# Fitting a nanobody to a PucR family transcriptional regulator

How does a binder grip a helical surface where charged side chains lie beside small nonpolar patches? Charged groups give up water when buried and need polar partners in return, while nonpolar patches call for a matching shape. Here the surface belongs to a PucR family transcriptional regulator from Mycobacteriales, possibly one domain of it.

Target sequence: MPLVLVHAPDAARGLAEAVLGPVLELPGEDRDTLLETLDQWFDCGGSNTEVAQRLNYHRNTIHQRLRRIETLTGRRCADPKSAAELYIALRAIRLDS

Starting nanobody: QVQLQESGGGLVQAGGSLRLSCAASGRTDSIRFMGWFRQAPGKEREFVAAIRWGTDSTYDADSVKGRFAISRDNAKNTVYLQMNSLKPEDTAVYYCAAGLTIGSTRDESNYDYWGQGTQVTVSS

Predicted starting complex, target first:
């Protein structure tokens, strides 16, 4: 649990909306697919191959989903600062639900 | 703990315009987003438009895109729905709603408080 989520929950919620809002607005199956892909990407240490294996998809499918998240959010997964914002936003969504 | 009051509904000819207002009162500091839904006779209630409080990002249903615009007046805790180029199929009761948790603004289950609704009737 990132300490920011405990000590500044309103700011964490604001970041989640600013960063992942466009993903949250997708139709339910599409939204859930992208959020699950992002969850697994962090759990797999940024390995698209491992995510694809866990979710039983081709690696190109995982790559396309991550690219779509990047397009929607304006954050690049390969950029450490962007990945940190994506991670905190994702954790705030999961904690709030 | 949040009260919502719609106003601005009425009768209008096709091609006309209306502006709906929704005033929020009570514990409004927890609002994450506000939106408009509508329900035509015999149909399910459907999403129309929403605005996120923190970012002012707006979202609208495909059926109203380019015709309706949601906005807000932060100083008055009031959300507006400007409805232009109205069609008879826009006839419905329009509901204002507020969501207090993070979630999709399009999903009515994410809205915690609802207004009483205001009738909009578009004649041909």
């Amino acid at each position: 649990m990132p300490l920011v989520l405990v000590h500044a929950p309103d700011a964490a919620r604001g970041l989640a909306e600013a960063v992942l809002g466009p993903v949250l607005e997708l139709p339910g199956e599409d939204r859930d697919t992208l959020l699950e892909t992002l969850d697994q990407w962090f759990d797999c240490g940024g390995s698209n191959t491992e995510v694809a294996q866990r979710l039983n998809y081709h690696r190109n499918t995982i790559h396309q989903r991550l690219r779509r998240i990047e397009t929607l959010t304006g954050r690049r997964c390969a950029d450490p600062k962007s990945a940190a914002e994506l991670y905190i936003a994702l954790r705030a969504i999961r904690l709030d639900s | 703990q949040v009260q919502l009051q719609e106003s601005g509904g009425g009768l209008v000819q096709a091609g006309g315009s209306l502006r709906l207002s929704c005033a929020a009162s009570g514990r409004t500091d927890s609002i994450r987003f506000m939106g408009w839904f509508r329900q035509a006779p015999g149909k399910e209630r459907e999403f129309v438009a929403a605005i996120r409080w923190g970012t002012d990002s707006t979202y609208d249903a495909d059926s109203v895109k380019g015709r309706f615009a949601i906005s807000r007046d932060n100083a008055k805790n009031t959300v507006y729905l400007q409805m232009n180029s109205l069609k008879p199929e826009d006839t419905a009761v329009y509901y204002c709603a507020a969501g207090l948790t993070i979630g999709s603004t399009r999903d009515e289950s994410n809205y915690d408080y609802w207004g009483q609704g205001t009738q909009v009737t578009v004649s041909s």

All structures here are models, and every binding outcome is computed from them rather than measured. Numbering runs sequentially along each chain, without an antibody scheme.

At the start, binder R32 in CDR1 lies against target R13 and forms a salt bridge with target E17. In CDR2, R52 pairs with target E17 and E25, T55 touches target A18, and Y59 rests on target E25. In CDR3, I102 meets target R13 and D96, while T105 hydrogen-bonds to target E25. This design is the first lead, and all edits are to the binder.

## Y59H and T105L

How does binding shift, if at all, with Y59H and T105L? It is predicted to shift downward.

In the current lead, both residues lie against target E25, and T105 adds hydrogen bonds through its backbone and side chain. The variant cannot be placed reliably. Leucine's lack of a hydroxyl may matter, but so may the smaller ring at 59. Neither edit is kept.

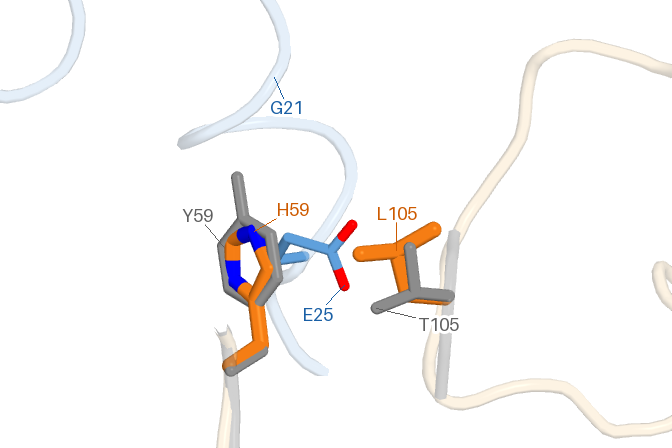
Y59H and T105L are laid onto the earlier pose near target G21 and E25, with old side chains gray, new ones orange and target residues blue. Throughout, dashed lines are the polar contacts of just the one model drawn; the text goes by what most predictions agree on, which may be fewer bonds.

## G54S and T101R

Can the variant with G54S and T101R out-bind the current lead? Yes, it is predicted to.

Glycine 54 in CDR2 has no steady contact, whereas serine hydrogen-bonds to target E17. Position 101 in CDR3 only grazes target D96 before and after. A hydroxyl meeting a carboxylate is a plausible source of the gain, though neither edit is tested alone. Both are carried forward.

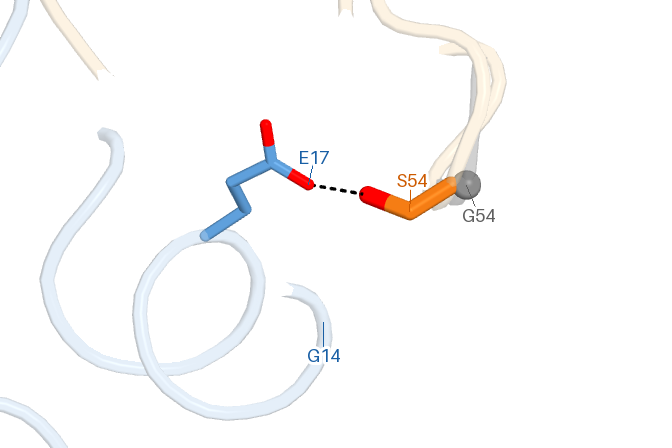
G54S is shown with target G14 and E17.

## T55I and I102A

How do T55I and I102A affect the thermodynamic favourability of binding? It goes down sharply in the prediction.

T55 touches target A18, while I102 now lies against target R13, E17, I93 and D96, with a backbone hydrogen bond to D96. No dependable arrangement emerges for the variant. Alanine probably leaves much of that surface uncovered, though T55I may contribute. The current lead stands.

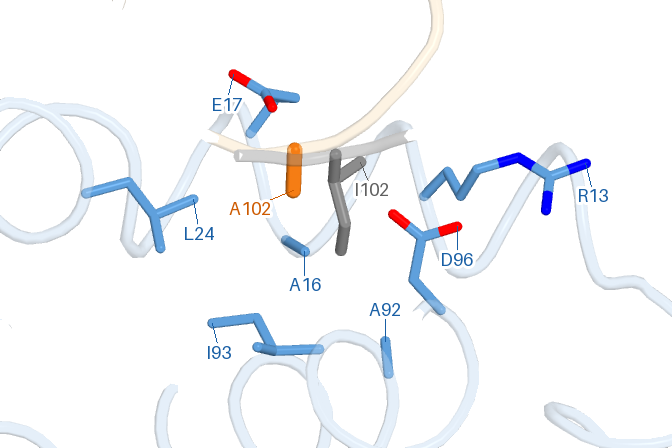
I102A is shown with target residues including R13, E17, I93 and D96.

## I102L and S109D

Would I102L and S109D be expected to raise or lower binding relative to the current lead? Lower it, most likely.

Leucine keeps isoleucine's neighbours but here loses the backbone hydrogen bond to target D96, while binder S104 gains one to the backbone of target E25. Position 109 in CDR3 has no steady contact either way. Altered branching or added negative charge near an acidic site could be responsible. Both edits are dropped.

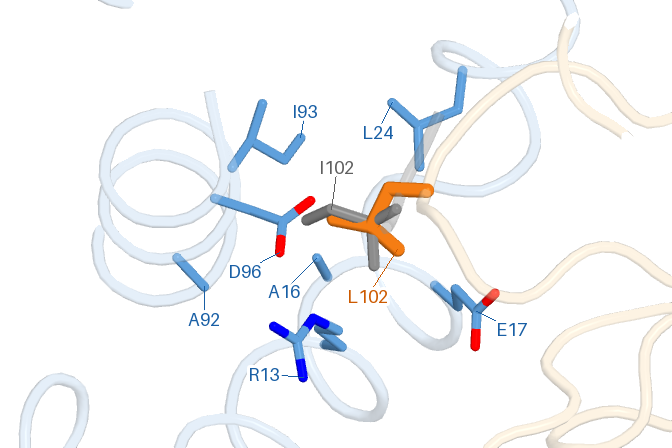
I102L is shown among target residues including R13, E17, I93 and D96.

## R32S and R101H

Does the variant with R32S and R101H lose affinity? Yes, much of its predicted affinity is lost.

R32 lies against target R13 and E17 and forms a salt bridge with the latter, whereas R101 merely brushes target D96. The variant's placement is uncertain, but short, neutral serine cannot replace that charge pair, which suggests a cause. The current lead stays.

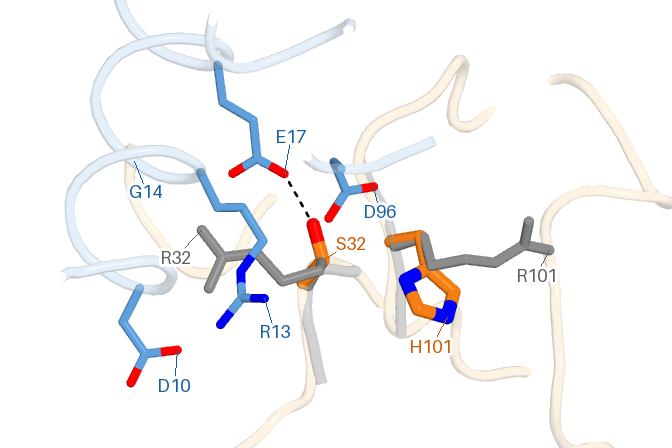
R32S and R101H are shown with target D10, R13, G14, E17 and D96.

## T55V and R106K

How would you characterise the effect of T55V and R106K? Favourable: predicted binding improves.

Valine touches target A18 as threonine does, with a methyl in place of the hydroxyl, which may suit the nonpolar alanine better. Position 106 in CDR3 stays positive and only skims target E25. The contacts are unchanged, so they do not reveal which edit helps. Both join the current lead.

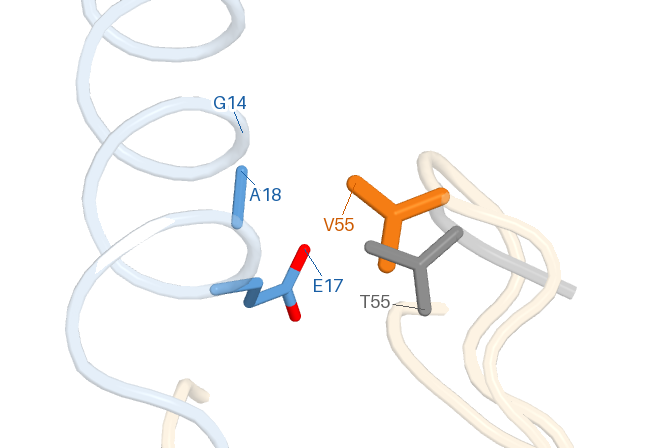
T55V is shown with target G14, E17 and A18.

## W53L and V55H

How does binding shift, if at all, with W53L and V55H? It shifts upward in the model.

Histidine takes over valine's contact with target A18, and neither residue at 53 in CDR2 steadily touches the target. Binder R52 loses its salt bridge to target E17, so the contacts do not explain the gain. This variant becomes the current lead.

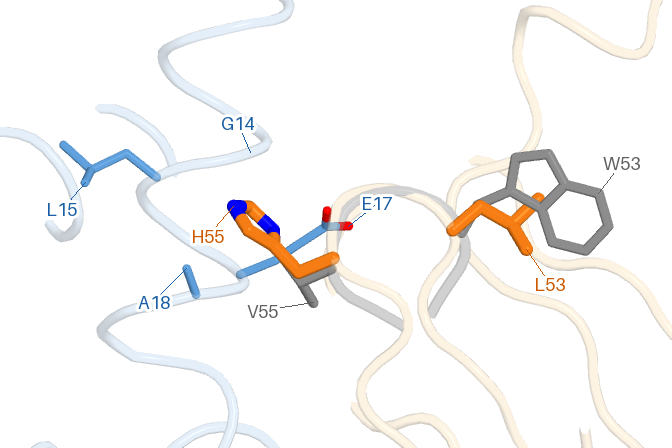
V55H and W53L are shown with target G14, L15, E17 and A18.

## L100T and I102L

Can the variant with L100T and I102L out-bind the current lead? No, it is predicted to fall short.

Leucine 102 keeps isoleucine's contacts and adds target E17. Binder R32 also settles against that glutamate, and binder R52 regains its salt bridge to it. These additions do not explain the decline. Position 100 has no steady contact before or after, though it might support the shape of CDR3. Neither edit is kept.

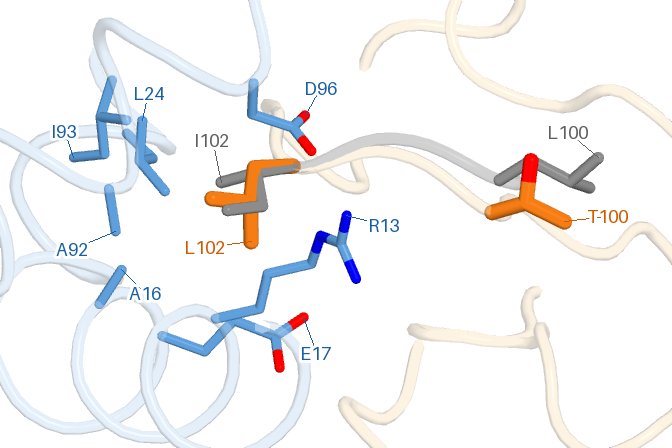
I102L and L100T are shown with target residues including R13, E17, I93 and D96.

## I102L and G103S

How is the thermodynamic favourability of binding affected by I102L and G103S? It is predicted to be essentially unaffected.

Leucine again adds target E17 and keeps the backbone bond to target D96, while binder R52 regains its bridge to target E17. Serine 103, like glycine, scarcely reaches target L24 and E25. Leucine thus seems tolerable in this pairing, without benefit. The current lead is retained.

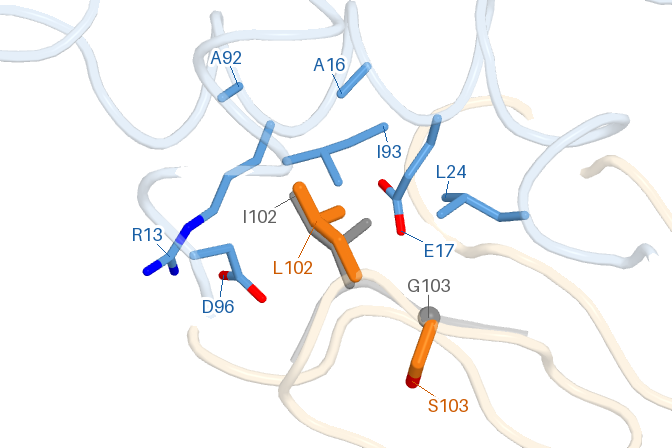
I102L and G103S are shown with target residues including E17, L24, I93 and D96.

## I102L and E108A

Would I102L and E108A be expected to raise or lower binding? Most likely lower it.

Leucine and binder R32 both gain packing against target E17, and binder R52 bridges to it again. Position 108 in CDR3 makes no steady contact as glutamate or alanine. The contacts leave this loss unexplained, and both edits are set aside.

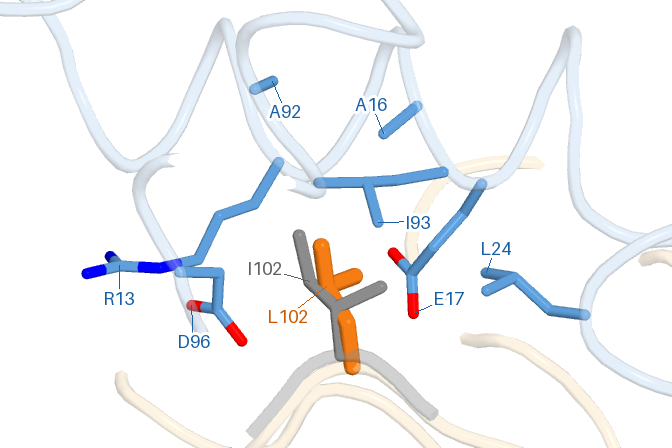
I102L is shown beside target residues including R13, E17, I93 and D96.

## H55T and T105V

Does the variant with H55T and T105V lose affinity? Yes, the predicted loss is large.

Threonine 55 still touches target A18. Valine 105 keeps the backbone hydrogen bond to target E25 but loses the side-chain bond and packing, and binder R52 no longer rests on target E17. Valine is nearly threonine's shape, which points to the missing hydroxyl, although removing histidine may also cost something. The current lead stands.

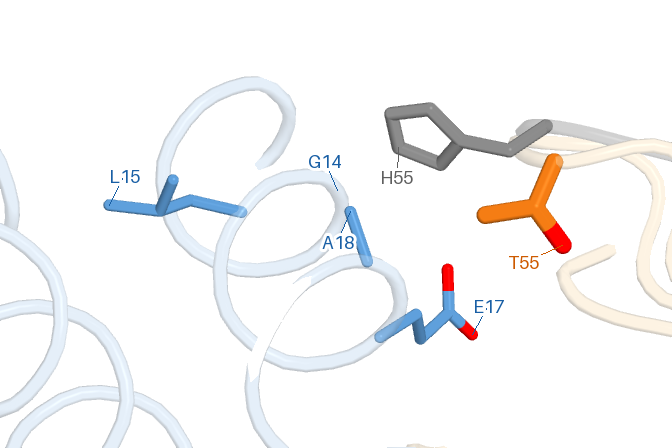
H55T is shown with target G14, L15, E17 and A18.

## H55I and I102R

How would you characterise the effect of H55I and I102R? Strongly unfavourable: predicted binding suffers.

H55 rests on target A18, and I102 fits against target R13, I93 and D96. The model finds no convincing fit for the variant. Arginine could in principle pair with target D96, but its length and charge may sit poorly beside target R13 and I93. Neither edit is kept.

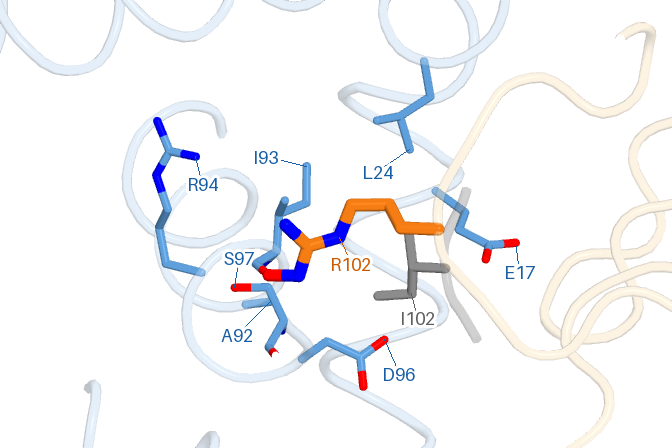
I102R is shown with target residues including E17, L24, I93 and D96.

## R32Q and S54R

How does binding shift, if at all, with R32Q and S54R? It shifts far downward in the prediction.

Glutamine touches target R13 and E17 but forms no salt bridge. Arginine 54 lies across target G14, E17 and A18 without serine's hydrogen bond. Binder R52 trades packing on target E17 for a salt bridge and engages target G21, while H55 leaves target A18 and I102 loses its backbone bond to target D96. The new contacts apparently cannot replace the old, and the current lead stays.

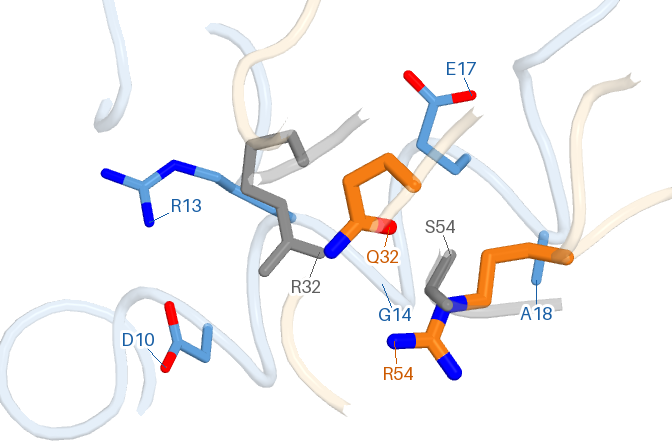
R32Q and S54R are shown with target D10, R13, G14, E17 and A18.

## S54V and I102L

Can the variant with S54V and I102L out-bind the current lead? No, it is predicted to fall far short.

Valine touches target E17 and A18 but has no hydroxyl to offer, and leucine additionally reaches target A16 and L24. The salt bridge to target E17 passes from binder R32 to R52, while binder R32 and H55 bond to the backbones of target D10 and A18, respectively. Disturbed polar pairing around target E17 is a plausible cause. Both edits are dropped.

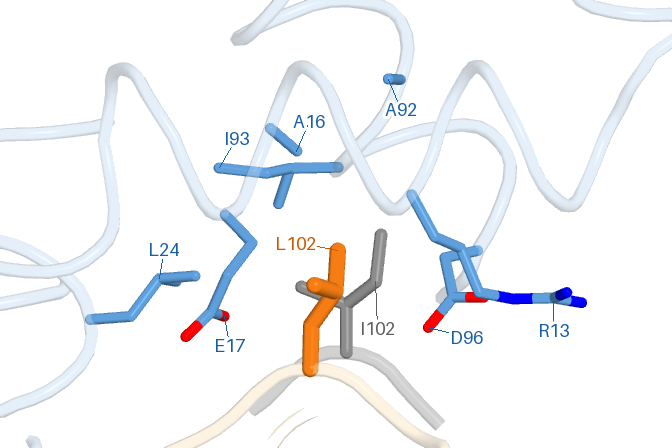
I102L is shown with target residues including R13, A16, L24, I93 and D96.

## R32K and I102T

How do R32K and I102T affect the thermodynamic favourability of binding? It is computed to go down steeply.

The variant has no trustworthy placement. Lysine keeps the charge that R32 offers target E17 but lacks its broad guanidinium group. Threonine brings less nonpolar surface than I102 presents to target R13, I93 and D96. Either change could matter, and neither is kept.

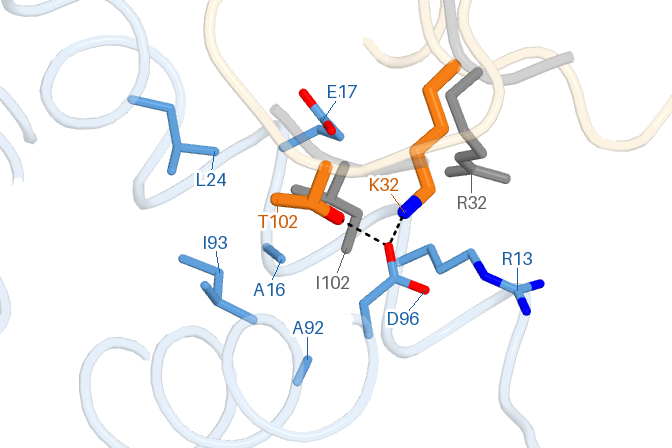
I102T and R32K are shown with target residues including R13, E17, I93 and D96.

## R52Y and I102K

Would R52Y and I102K be expected to raise or lower binding? Lower it, most likely, and by a wide margin.

R52 rests on target E17 and forms a salt bridge with target E25, which neutral tyrosine cannot do. Lysine introduces charge where I102 meets target R13 and I93. Both are possible causes, but the variant's own contacts are too uncertain to read. The current lead is unchanged.

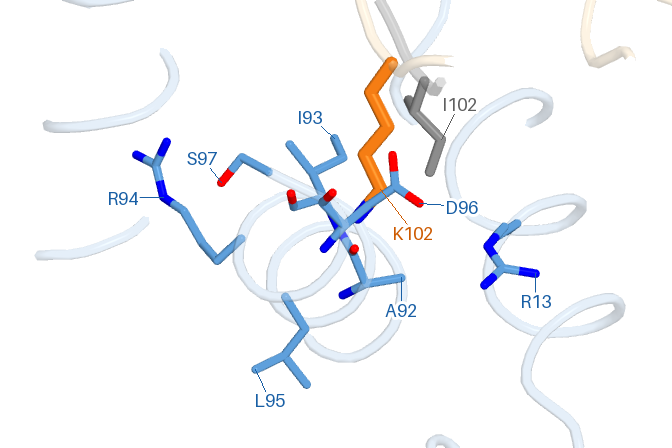
I102K is laid onto the earlier pose near target residues including R13, I93 and D96.

## What this target wants from a binder

The best design overall carries W53L, G54S, T55H, T101R and R106K. Its predicted binding is far better than the starting nanobody's, and its interface is modelled with moderate confidence.

Final sequence: QVQLQESGGGLVQAGGSLRLSCAASGRTDSIRFMGWFRQAPGKEREFVAAIRLSHDSTYDADSVKGRFAISRDNAKNTVYLQMNSLKPEDTAVYYCAAGLRIGSTKDESNYDYWGQGTQVTVSS

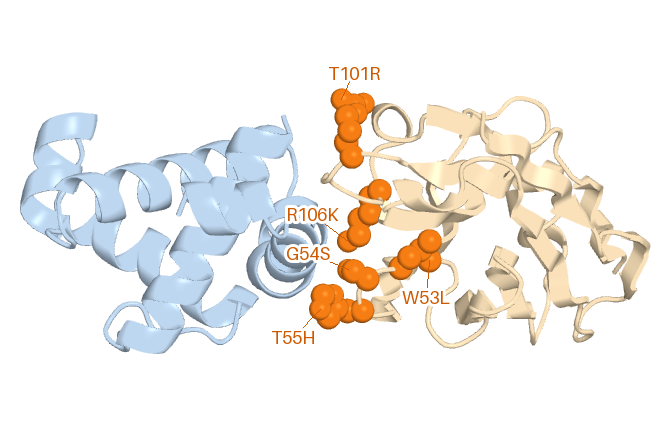
The whole final complex is shown with the target pale blue, the binder pale orange and the side chains that differ from the start as orange spheres.

The predictions favour positive charges and small hydroxyl-bearing residues around the target's glutamates. Target E17 takes a salt bridge from binder R32 and a hydrogen bond from binder S54. Target E25 takes a salt bridge from binder R52, hydrogen bonds from binder S104 and T105, and packing from binder Y59.

They also favour isoleucine at binder position 102, against target R13, I93 and D96. Variants with leucine there tie at best, and those with alanine, threonine, arginine or lysine fare far worse. Binder position 55 covers target A18 with threonine, valine or histidine, and the best design has histidine.

Because the edits come in pairs, each residue's role remains an inference. With that caution, the predictions argue against replacing the binder's arginines at 32 and 52, removing its hydroxyls at 54 and 105, or shrinking or charging position 102.